User: The target is a bacterial HIT domain-containing protein: MTFQLHPRLQQDCIVLGNLPLCQVLMIKEDIGPWLILVPRIADLKEIHHMTDEQQVQFIKESSAVAQLLEDNFTPDKINIGALGNLVPQLHIHHIARFTTDCAWPGPVWGNTNGVIREQSDLLYLIEKLREKLSTLLGFKQ

The starting antibody Fv, numbered sequentially along its heavy (HC) and light (LC) chains, is: VH: EVQLVESGGGLVKPGGSLKLSCAASGFKKRILSLSWVRQTPEKRLEWVAMIKHNSNEKYYPDSVKGRFTISRDNAKNTLYLQMSSLRSEDTAMYYCARSTLPQDFRYWGQGTLVTVSA VL: DIQMTQSPASQSASLGESVTITCLASQTIGKELAWYQQKPGKSPQLLIYAVKFLRDGVPSRFSGSGSGTKFSFKISSLQAEDFVSYYCQQYYDYPFTFGGGTKLEIK

Here is the predicted structure of the unmutated complex.
């Protein structure tokens, strides 16, 4: 069975690479570093539909990504969430939040100003994040 | 349109004090830090103060430490520089600057002139 | 303090030529280096950060390279508006420091 990334995620995100379970994506909007983990399991819609071993692996990967965001961006908070009403494929947001970001203190969903990162900033972040992700066990571009 | 506008410059005698302000408008992006950078009459650029936007961490070079104090009011989108014990070598055009990613000086105001002369 | 030694202090060149400006850091700064342009009577403007990333709107004739302690800034095919001043700046460690500047003059 072949895992396929949902078309909306393909359109709105940049694929940074793969951890052992999750594909790692980056959102293009300029609010804070905003990563998405997508477990590479076909037809998966909910966290509780994964096996116990898969859920443990997901949490390890989620925690590693959250730590990477903390170490590299010094956010005020990390927001983690799964909202699948429009894109039912399970995808889990990991968002570095700042008291100065445009949505603070609210959630980012529906509360961004739509500002896309400058092209140079996008390329810089891709390079930086791939370098840092490459230090994680099993990460492949 | 993003604008940074400095004010408060002027002529002051050595030993005097002056408070500079920088008002910002049009910013939609997250700000990492706010800074003051000065340019001497010899055209040398010198960073003189920085404050994080999301904390009260402040940084100064030794040349102004203890004499200059940076502060901000995020609700008013305003940055301040309180200068005291002014010396002739503090004569410069003072710019405010902001960074978003990384710690470069991404956005600059047009400057306010400070002249320290007897 | 990290000292930034920028050379040359001035450079004459003709339209269409290429020029290279260098900055040497007194210790490694990794890739935390920026380049600024300053037109007469104006504030500096960021052109390049992290050695090689051009701000949007900066023409592709501008480029940067280097790492560690040695950095270069190149303008290919000089245009009339390029004959102004340029500064490098490290943001690796406090205090942040600038090079002495390079004034580019038309010949």
């Amino acid at each position: 069975m072949t895992f396929q990334l949902h078309p909306r995620l393909q359109q709105d995100c940049i694929v940074l690479g793969n951890l052992p379970l999750c594909q790692v994506l980056m959102i293009k909007e300029d609010i804070g570093p905003w990563l998405i983990l997508v477990p590479r399991i076909a037809d998966l819609k909910e966290i509780h539909h994964m096996t116990d071993e898969q859920q443990v692996q997901f949490i390890k990967e989620s925690s590693a990504v959250a730590q990477l965001l903390e170490d590299n961006f010094t956010p005020d908070k990390i927001n983690i969430g799964a909202l699948g009403n429009l894109v039912p494929q399970l995808h889990i947001h990991h968002i570095a939040r700042f008291t100065t970001d445009c949505a603070w203190p609210g959630p980012v969903w529906g509360n961004t100003n739509g500002v896309i990162r400058e092209q140079s900033d996008l390329l810089y972040l891709i390079e930086k994040l791939r370098e840092k992700l490459s230090t994680l066990l099993g990460f492949k571009q | 349109e993003v604008q940074l506008v400095e004010s408060g410059g002027g002529l002051v005698k050595p030993g005097g004090s002056l408070k500079l302000s920088c008002a910002a408008s049009g910013f939609k992006k997250r700000i990492l830090s706010l800074s003051w950078v000065r340019q001497t009459p010899e055209k040398r650029l010198e960073w003189v103060a920085m404050i994080k936007h999301n904390s009260n961490e402040k940084y100064y070079p030794d040349s102004v430490k203890g004499r200059f104090t940076i502060s901000r009011d995020n609700a008013k989108n305003t940055l301040y520089l309180q200068m005291s014990s002014l010396r002739s070598e503090d004569t410069a055009m003072y710019y405010c600057a902001r960074s978003t990613l990384p710690q470069d000086f991404r956005y600059w105001g047009q400057g306010t002139l400070v002249t320290v002369s007897a | 303090d990290i000292q930034m030694t920028q050379s040359p202090a001035s450079q004459s060149a003709s339209l269409g030529e290429s020029v290279t400006i260098t900055c040497l850091a007194s210790q490694t700064i990794g890739k935390e280096l920026a380049w600024y342009q300053q037109k007469p009577g104006k504030s500096p403007q960021l052109l390049i950060y992290a050695v090689k990333f051009l701000r949007d709107g900066v023409p592709s004739r501008f480029s940067g390279s280097g790492s560690g302690t040695k950095f270069s800034f190149k303008i290919s095919s000089l245009q009339a508006e390029d004959f102004v001043s340029y500064y490098c700046q490290q943001y690796y460690d406090y205090p942040f420091t600038f090079g002495g500047g390079t004034k580019l003059e038309i010949k």

Expert: All structures and outcomes here are computed predictions, plausible but never measured.

User: Does HC N54D weaken or strengthen binding to the target?

Expert: It is predicted to weaken binding and is dropped. HC Asn54, in CDR-H2, only grazes target Thr74, Asp76, Phe98 and Thr99. With aspartate there, the antibody has no reliable placement, possibly because target Asp76 repels the new charge.

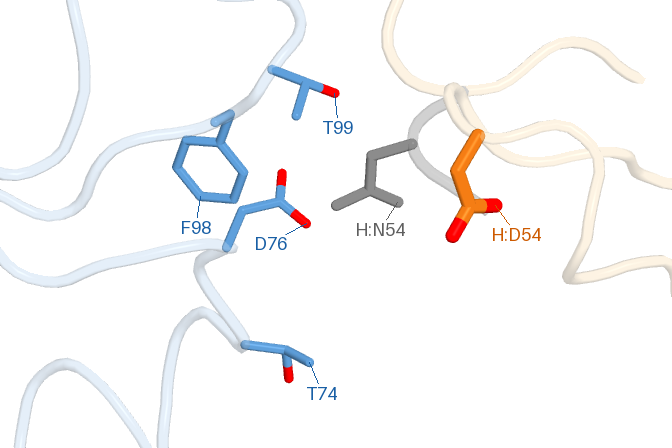
HC N54D is shown with the old side chain gray, the new one orange, and target Thr74, Asp76, Phe98 and Thr99 blue. Throughout, dashed lines are the polar contacts of just the one model drawn; the text follows the consensus of the predictions, so the two can differ.

User: Would HC R30K + LC Y49L hurt the binder's grip?

Expert: Yes, predicted binding falls sharply, so neither is kept. HC Arg30, in CDR-H1, rests against target Phe98. Framework residue LC Tyr49 hydrogen-bonds to Ser120 and Asp121 on a target helix and lies against its Tyr124. Leucine cannot make those bonds, but this candidate yields no dependable structure and does not separate the substitutions.

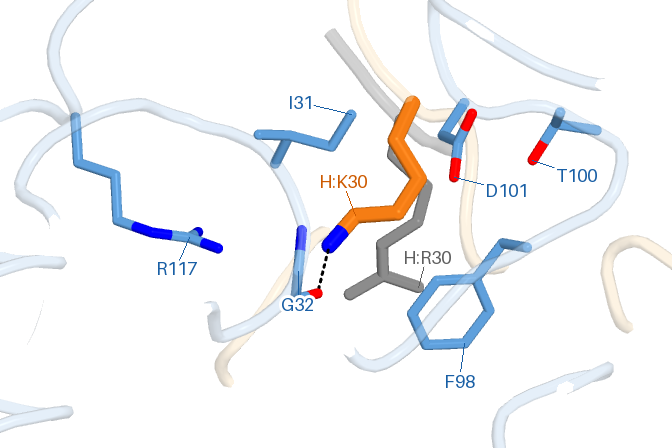
HC R30K is shown with target Phe98, Thr100 and Asp101.

User: Does LC F53K weaken or strengthen the association?

Expert: It greatly weakens the modelled association and is discarded. LC Phe53, in CDR-L2, covers target Leu123 and Tyr124. Lysine leaves the docking uncertain, probably because a flexible, charged side chain suits this hydrophobic patch poorly.

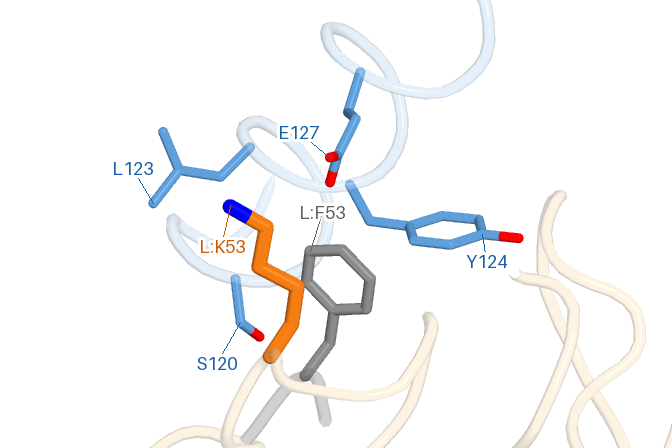
LC F53K is shown with target Leu123, Tyr124 and Glu127.

User: Does HC H53L + LC R55N weaken or strengthen binding?

Expert: Neither; predicted binding is about steady, and the starting design stays. In CDR-H2, leucine meets target Thr100 as histidine does. In CDR-L2, asparagine gives up arginine's salt bridge to target Glu118, and neighboring LC Asp56 loses hydrogen bonds. A new salt bridge from LC Lys31 to target Glu131 may compensate.

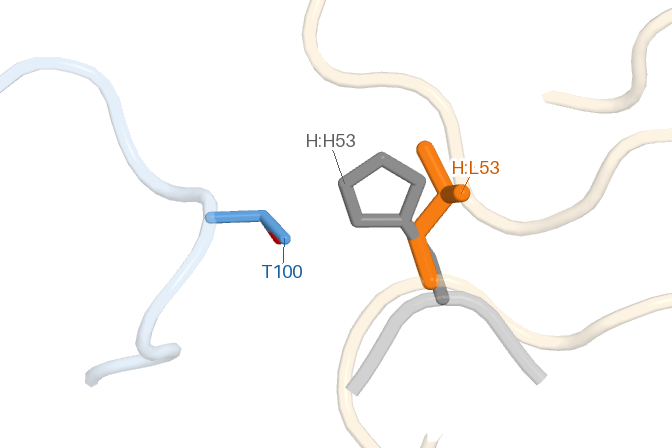
HC H53L is shown with target Thr100.

User: Would LC F53L loosen the binder's hold?

Expert: Yes, a large loss is expected, so LC Phe53 stays. Leucine is hydrophobic too, yet no trustworthy complex emerges. Target Leu123 and Tyr124 seem to need the broad face of an aromatic ring.

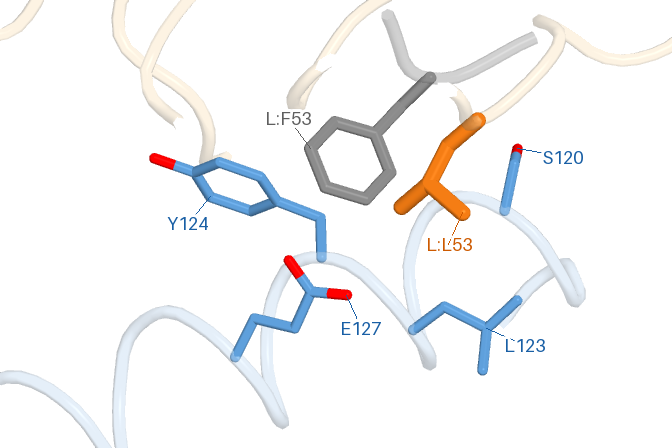
LC F53L is shown with target Leu123, Tyr124 and Glu127.

User: Does HC R30K alone weaken or strengthen the association?

Expert: It does neither appreciably in the prediction and is not adopted. Lysine, also long and positive, lies against target Phe98 as arginine does. This points to LC Y49L as the likely cause of the earlier pair's loss.

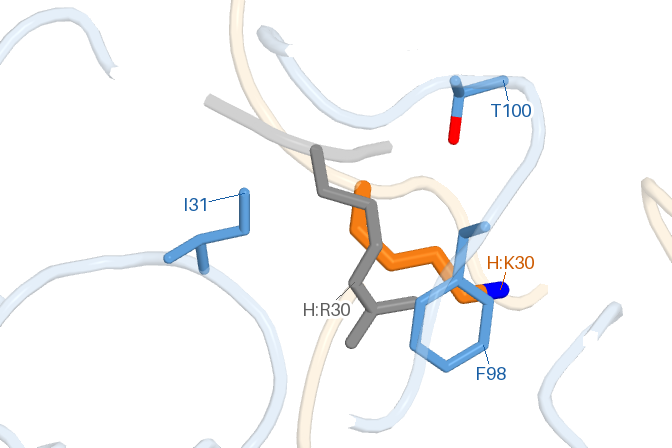
HC R30K is shown with target Ile31, Phe98 and Thr100.

User: Does HC P102F weaken or strengthen binding?

Expert: It strengthens predicted binding, making this the best design so far and the base for what follows. In CDR-H3, proline just brushes target Tyr124, whereas phenylalanine settles against Asp121, Tyr124 and Leu125, probably filling space along that helix. HC Asn54 gains a hydrogen bond to target Thr99, although HC Leu101 leaves target Leu125 and LC Tyr49 loses some contact with target Ser120 and Asp121.

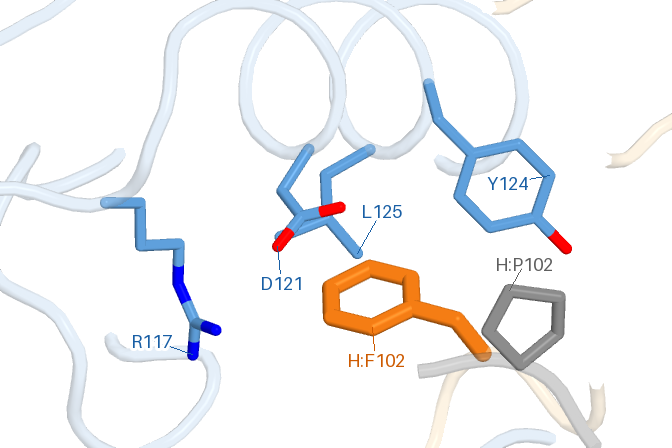
HC P102F is shown with target Asp121, Tyr124 and Leu125.

User: Would LC L54F hurt the binder's grip?

Expert: Yes, it is expected to weaken binding and is left out. Either residue at this CDR-L2 position hydrogen-bonds to target Ser120 through its backbone, so the ring adds no contact. Its bulk may shift the fit: LC Asp56 loses contacts with target Gln119 and Ser120, and HC Asn54 its bond to target Thr99, despite new HC packing against target Asp30 and Phe98.

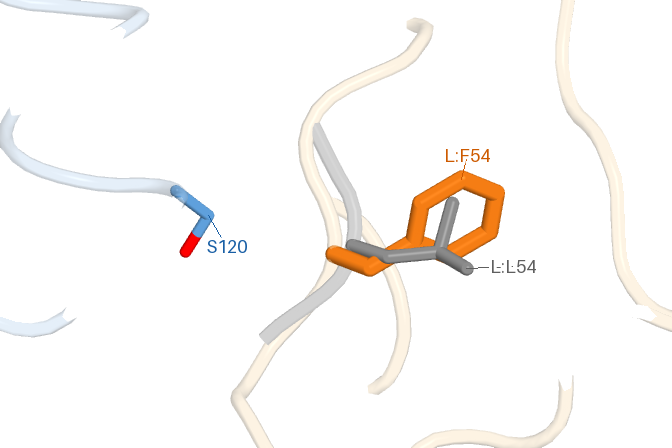
LC L54F is shown with target Ser120.

User: Does LC R55E weaken or strengthen the association?

Expert: It weakens the computed association severely and is rejected. Arginine pairs with target Glu118, while glutamate gives no convincing arrangement. Since asparagine is tolerated in an earlier pair, repulsion from target Glu118 is a likelier cause than the missing salt bridge alone.

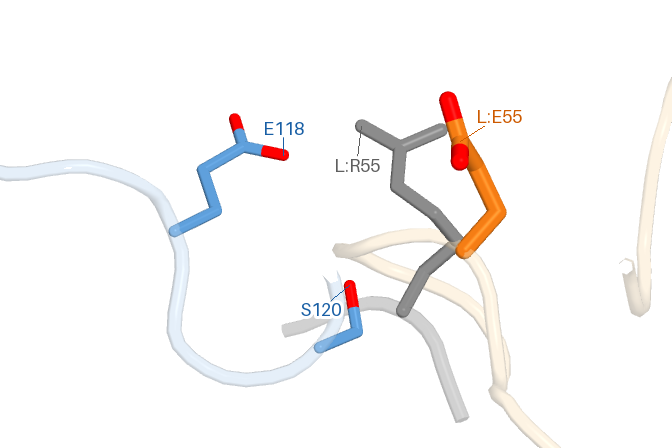
LC R55E is shown with target Glu118 and Ser120.

User: Does HC H53P + HC N54D weaken or strengthen binding?

Expert: It weakens predicted binding, and neither carries forward. Proline keeps histidine's contact with target Thr100, but aspartate loses asparagine's hydrogen bonds to target Asp76 and Thr99, and HC Arg30 comes off target Phe98. Aspartate's side chain lacks a hydrogen-bond donor, which fits its earlier result, though proline may contribute.

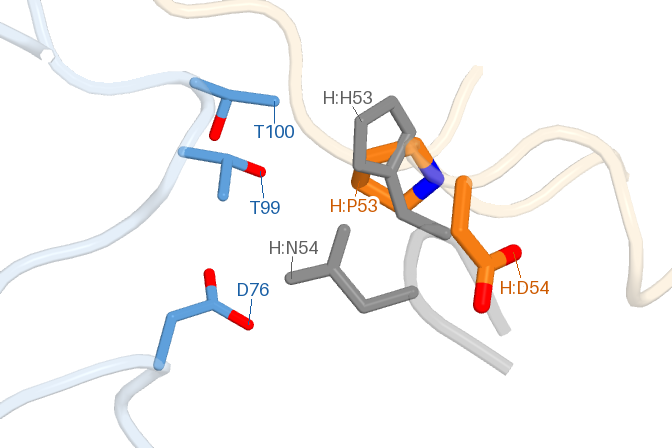
HC H53P + HC N54D is shown with target Asp76, Thr99 and Thr100.

User: Would HC F102S + LC F53G hurt the grip?

Expert: Yes, the modelled grip is far weaker, so both phenylalanines stay. Together their rings cover target Asp121, Leu123, Tyr124, Leu125 and Glu127, and without them the antibody cannot be placed with confidence. Lost packing is the probable cause, with each substitution's share unknown.

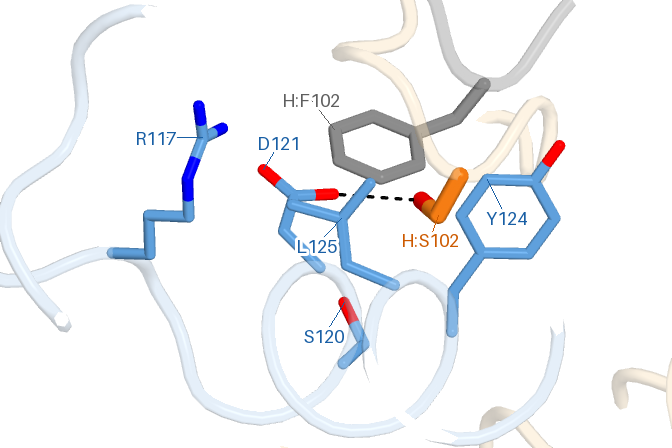
HC F102S is shown with target Asp121, Tyr124 and Leu125.

User: Does HC R106D + LC Y49D weaken or strengthen the association?

Expert: It is predicted to weaken it greatly and is set aside. HC Arg106, in CDR-H3, forms a salt bridge with target Asp121, to which LC Tyr49 also hydrogen-bonds. The candidate's geometry is unresolved, but either new aspartate could plausibly turn attraction into repulsion.

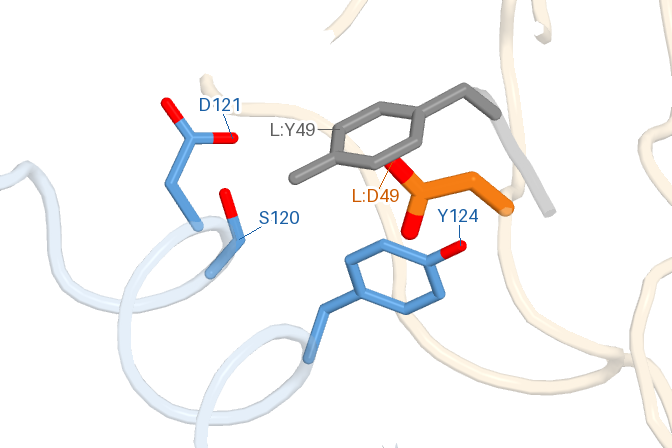
LC Y49D is shown with target Ser120, Asp121 and Tyr124.

User: Does HC F102A + LC K52P weaken or strengthen binding?

Expert: Expected binding is much weaker, and neither is retained. Alanine removes the ring lying on the target helix, while proline cannot replace LC Lys52's salt bridge to target Glu127 and may distort CDR-L2. No credible complex results, and either substitution could be responsible.

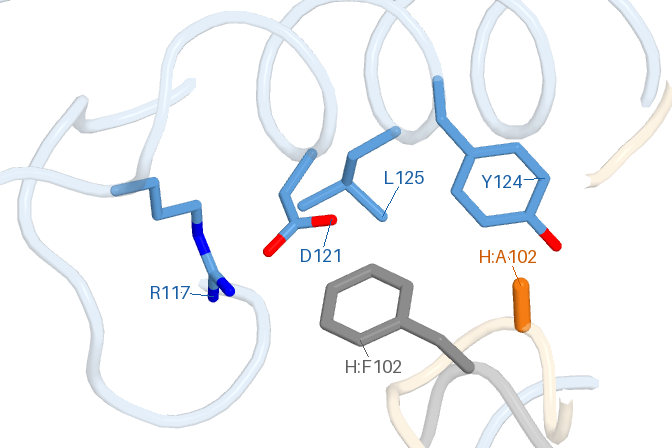
HC F102A is shown with target Asp121, Tyr124 and Leu125.

User: Would LC Y49K loosen the binder's hold?

Expert: Yes, predicted binding drops steeply, so tyrosine stays. Lysine could in principle pair with target Asp121, yet the docking becomes uncertain. As with leucine and aspartate, what seems missing is a ring against target Tyr124 combined with a hydroxyl for target Ser120 and Asp121.

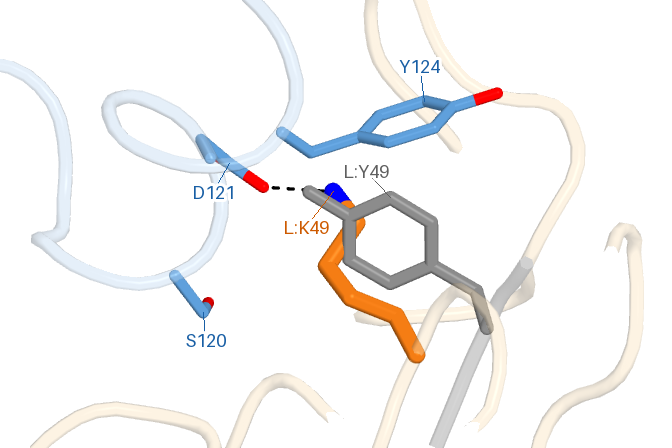
LC Y49K is shown with target Ser120, Asp121 and Tyr124.

User: Does HC K29G + LC L54V weaken or strengthen the association?

Expert: It strengthens the predicted association, and both are kept. In CDR-H1, HC Lys29 only skims target Asp30 and Thr100, and glycine similarly skims target Thr100 and Asp101. LC Val54 loses leucine's backbone hydrogen bond to target Ser120, and HC Asn54 loses its bond to target Thr99. The contacts do not explain the gain, and neither substitution can be credited alone.

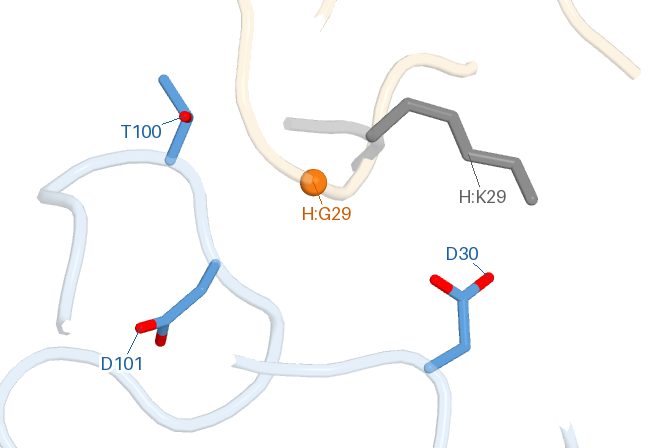
HC K29G is shown with target Asp30, Thr100 and Asp101.

User: Which design is best overall?

Expert: HC K29G + HC P102F + LC L54V has a confidently modelled interface and is predicted to bind far better than the start. Its sequence is: VH: EVQLVESGGGLVKPGGSLKLSCAASGFKGRILSLSWVRQTPEKRLEWVAMIKHNSNEKYYPDSVKGRFTISRDNAKNTLYLQMSSLRSEDTAMYYCARSTLFQDFRYWGQGTLVTVSA VL: DIQMTQSPASQSASLGESVTITCLASQTIGKELAWYQQKPGKSPQLLIYAVKFVRDGVPSRFSGSGSGTKFSFKISSLQAEDFVSYYCQQYYDYPFTFGGGTKLEIK

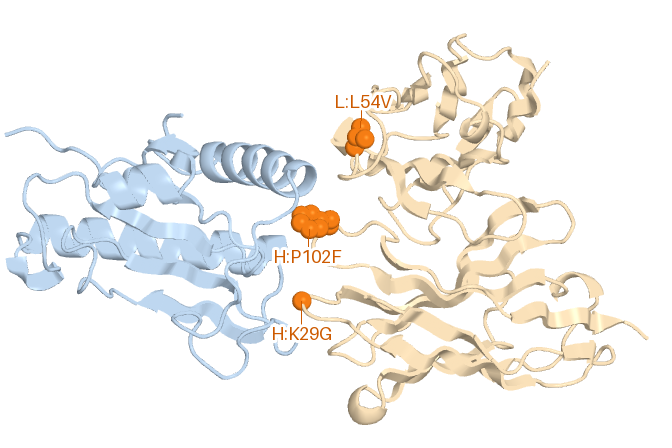
The final complex shows the target pale blue, the binder pale orange, and side chains that differ from the start as orange spheres.

User: What does this target want from a binder?

Expert: The predictions favor aromatic side chains around the target helix bearing Tyr124: LC Tyr49, with its hydrogen-bonding hydroxyl, LC Phe53 and HC Phe102. Positive residues meet the nearby acids, with HC Arg106 at target Asp121, LC Lys52 at target Glu127, and the apparently more dispensable LC Arg55 at target Glu118. Beside the helix, hydrophobic HC Leu101 covers target Pro33, Phe73 and Phe98, HC position 30 accepts arginine or lysine, and HC Asn54 offers target Asp76 a neutral hydrogen-bond donor.

The predictions disfavor acidic replacements facing the target's acids, smaller or charged substitutes for the aromatic rings, and a bulky ring at LC position 54.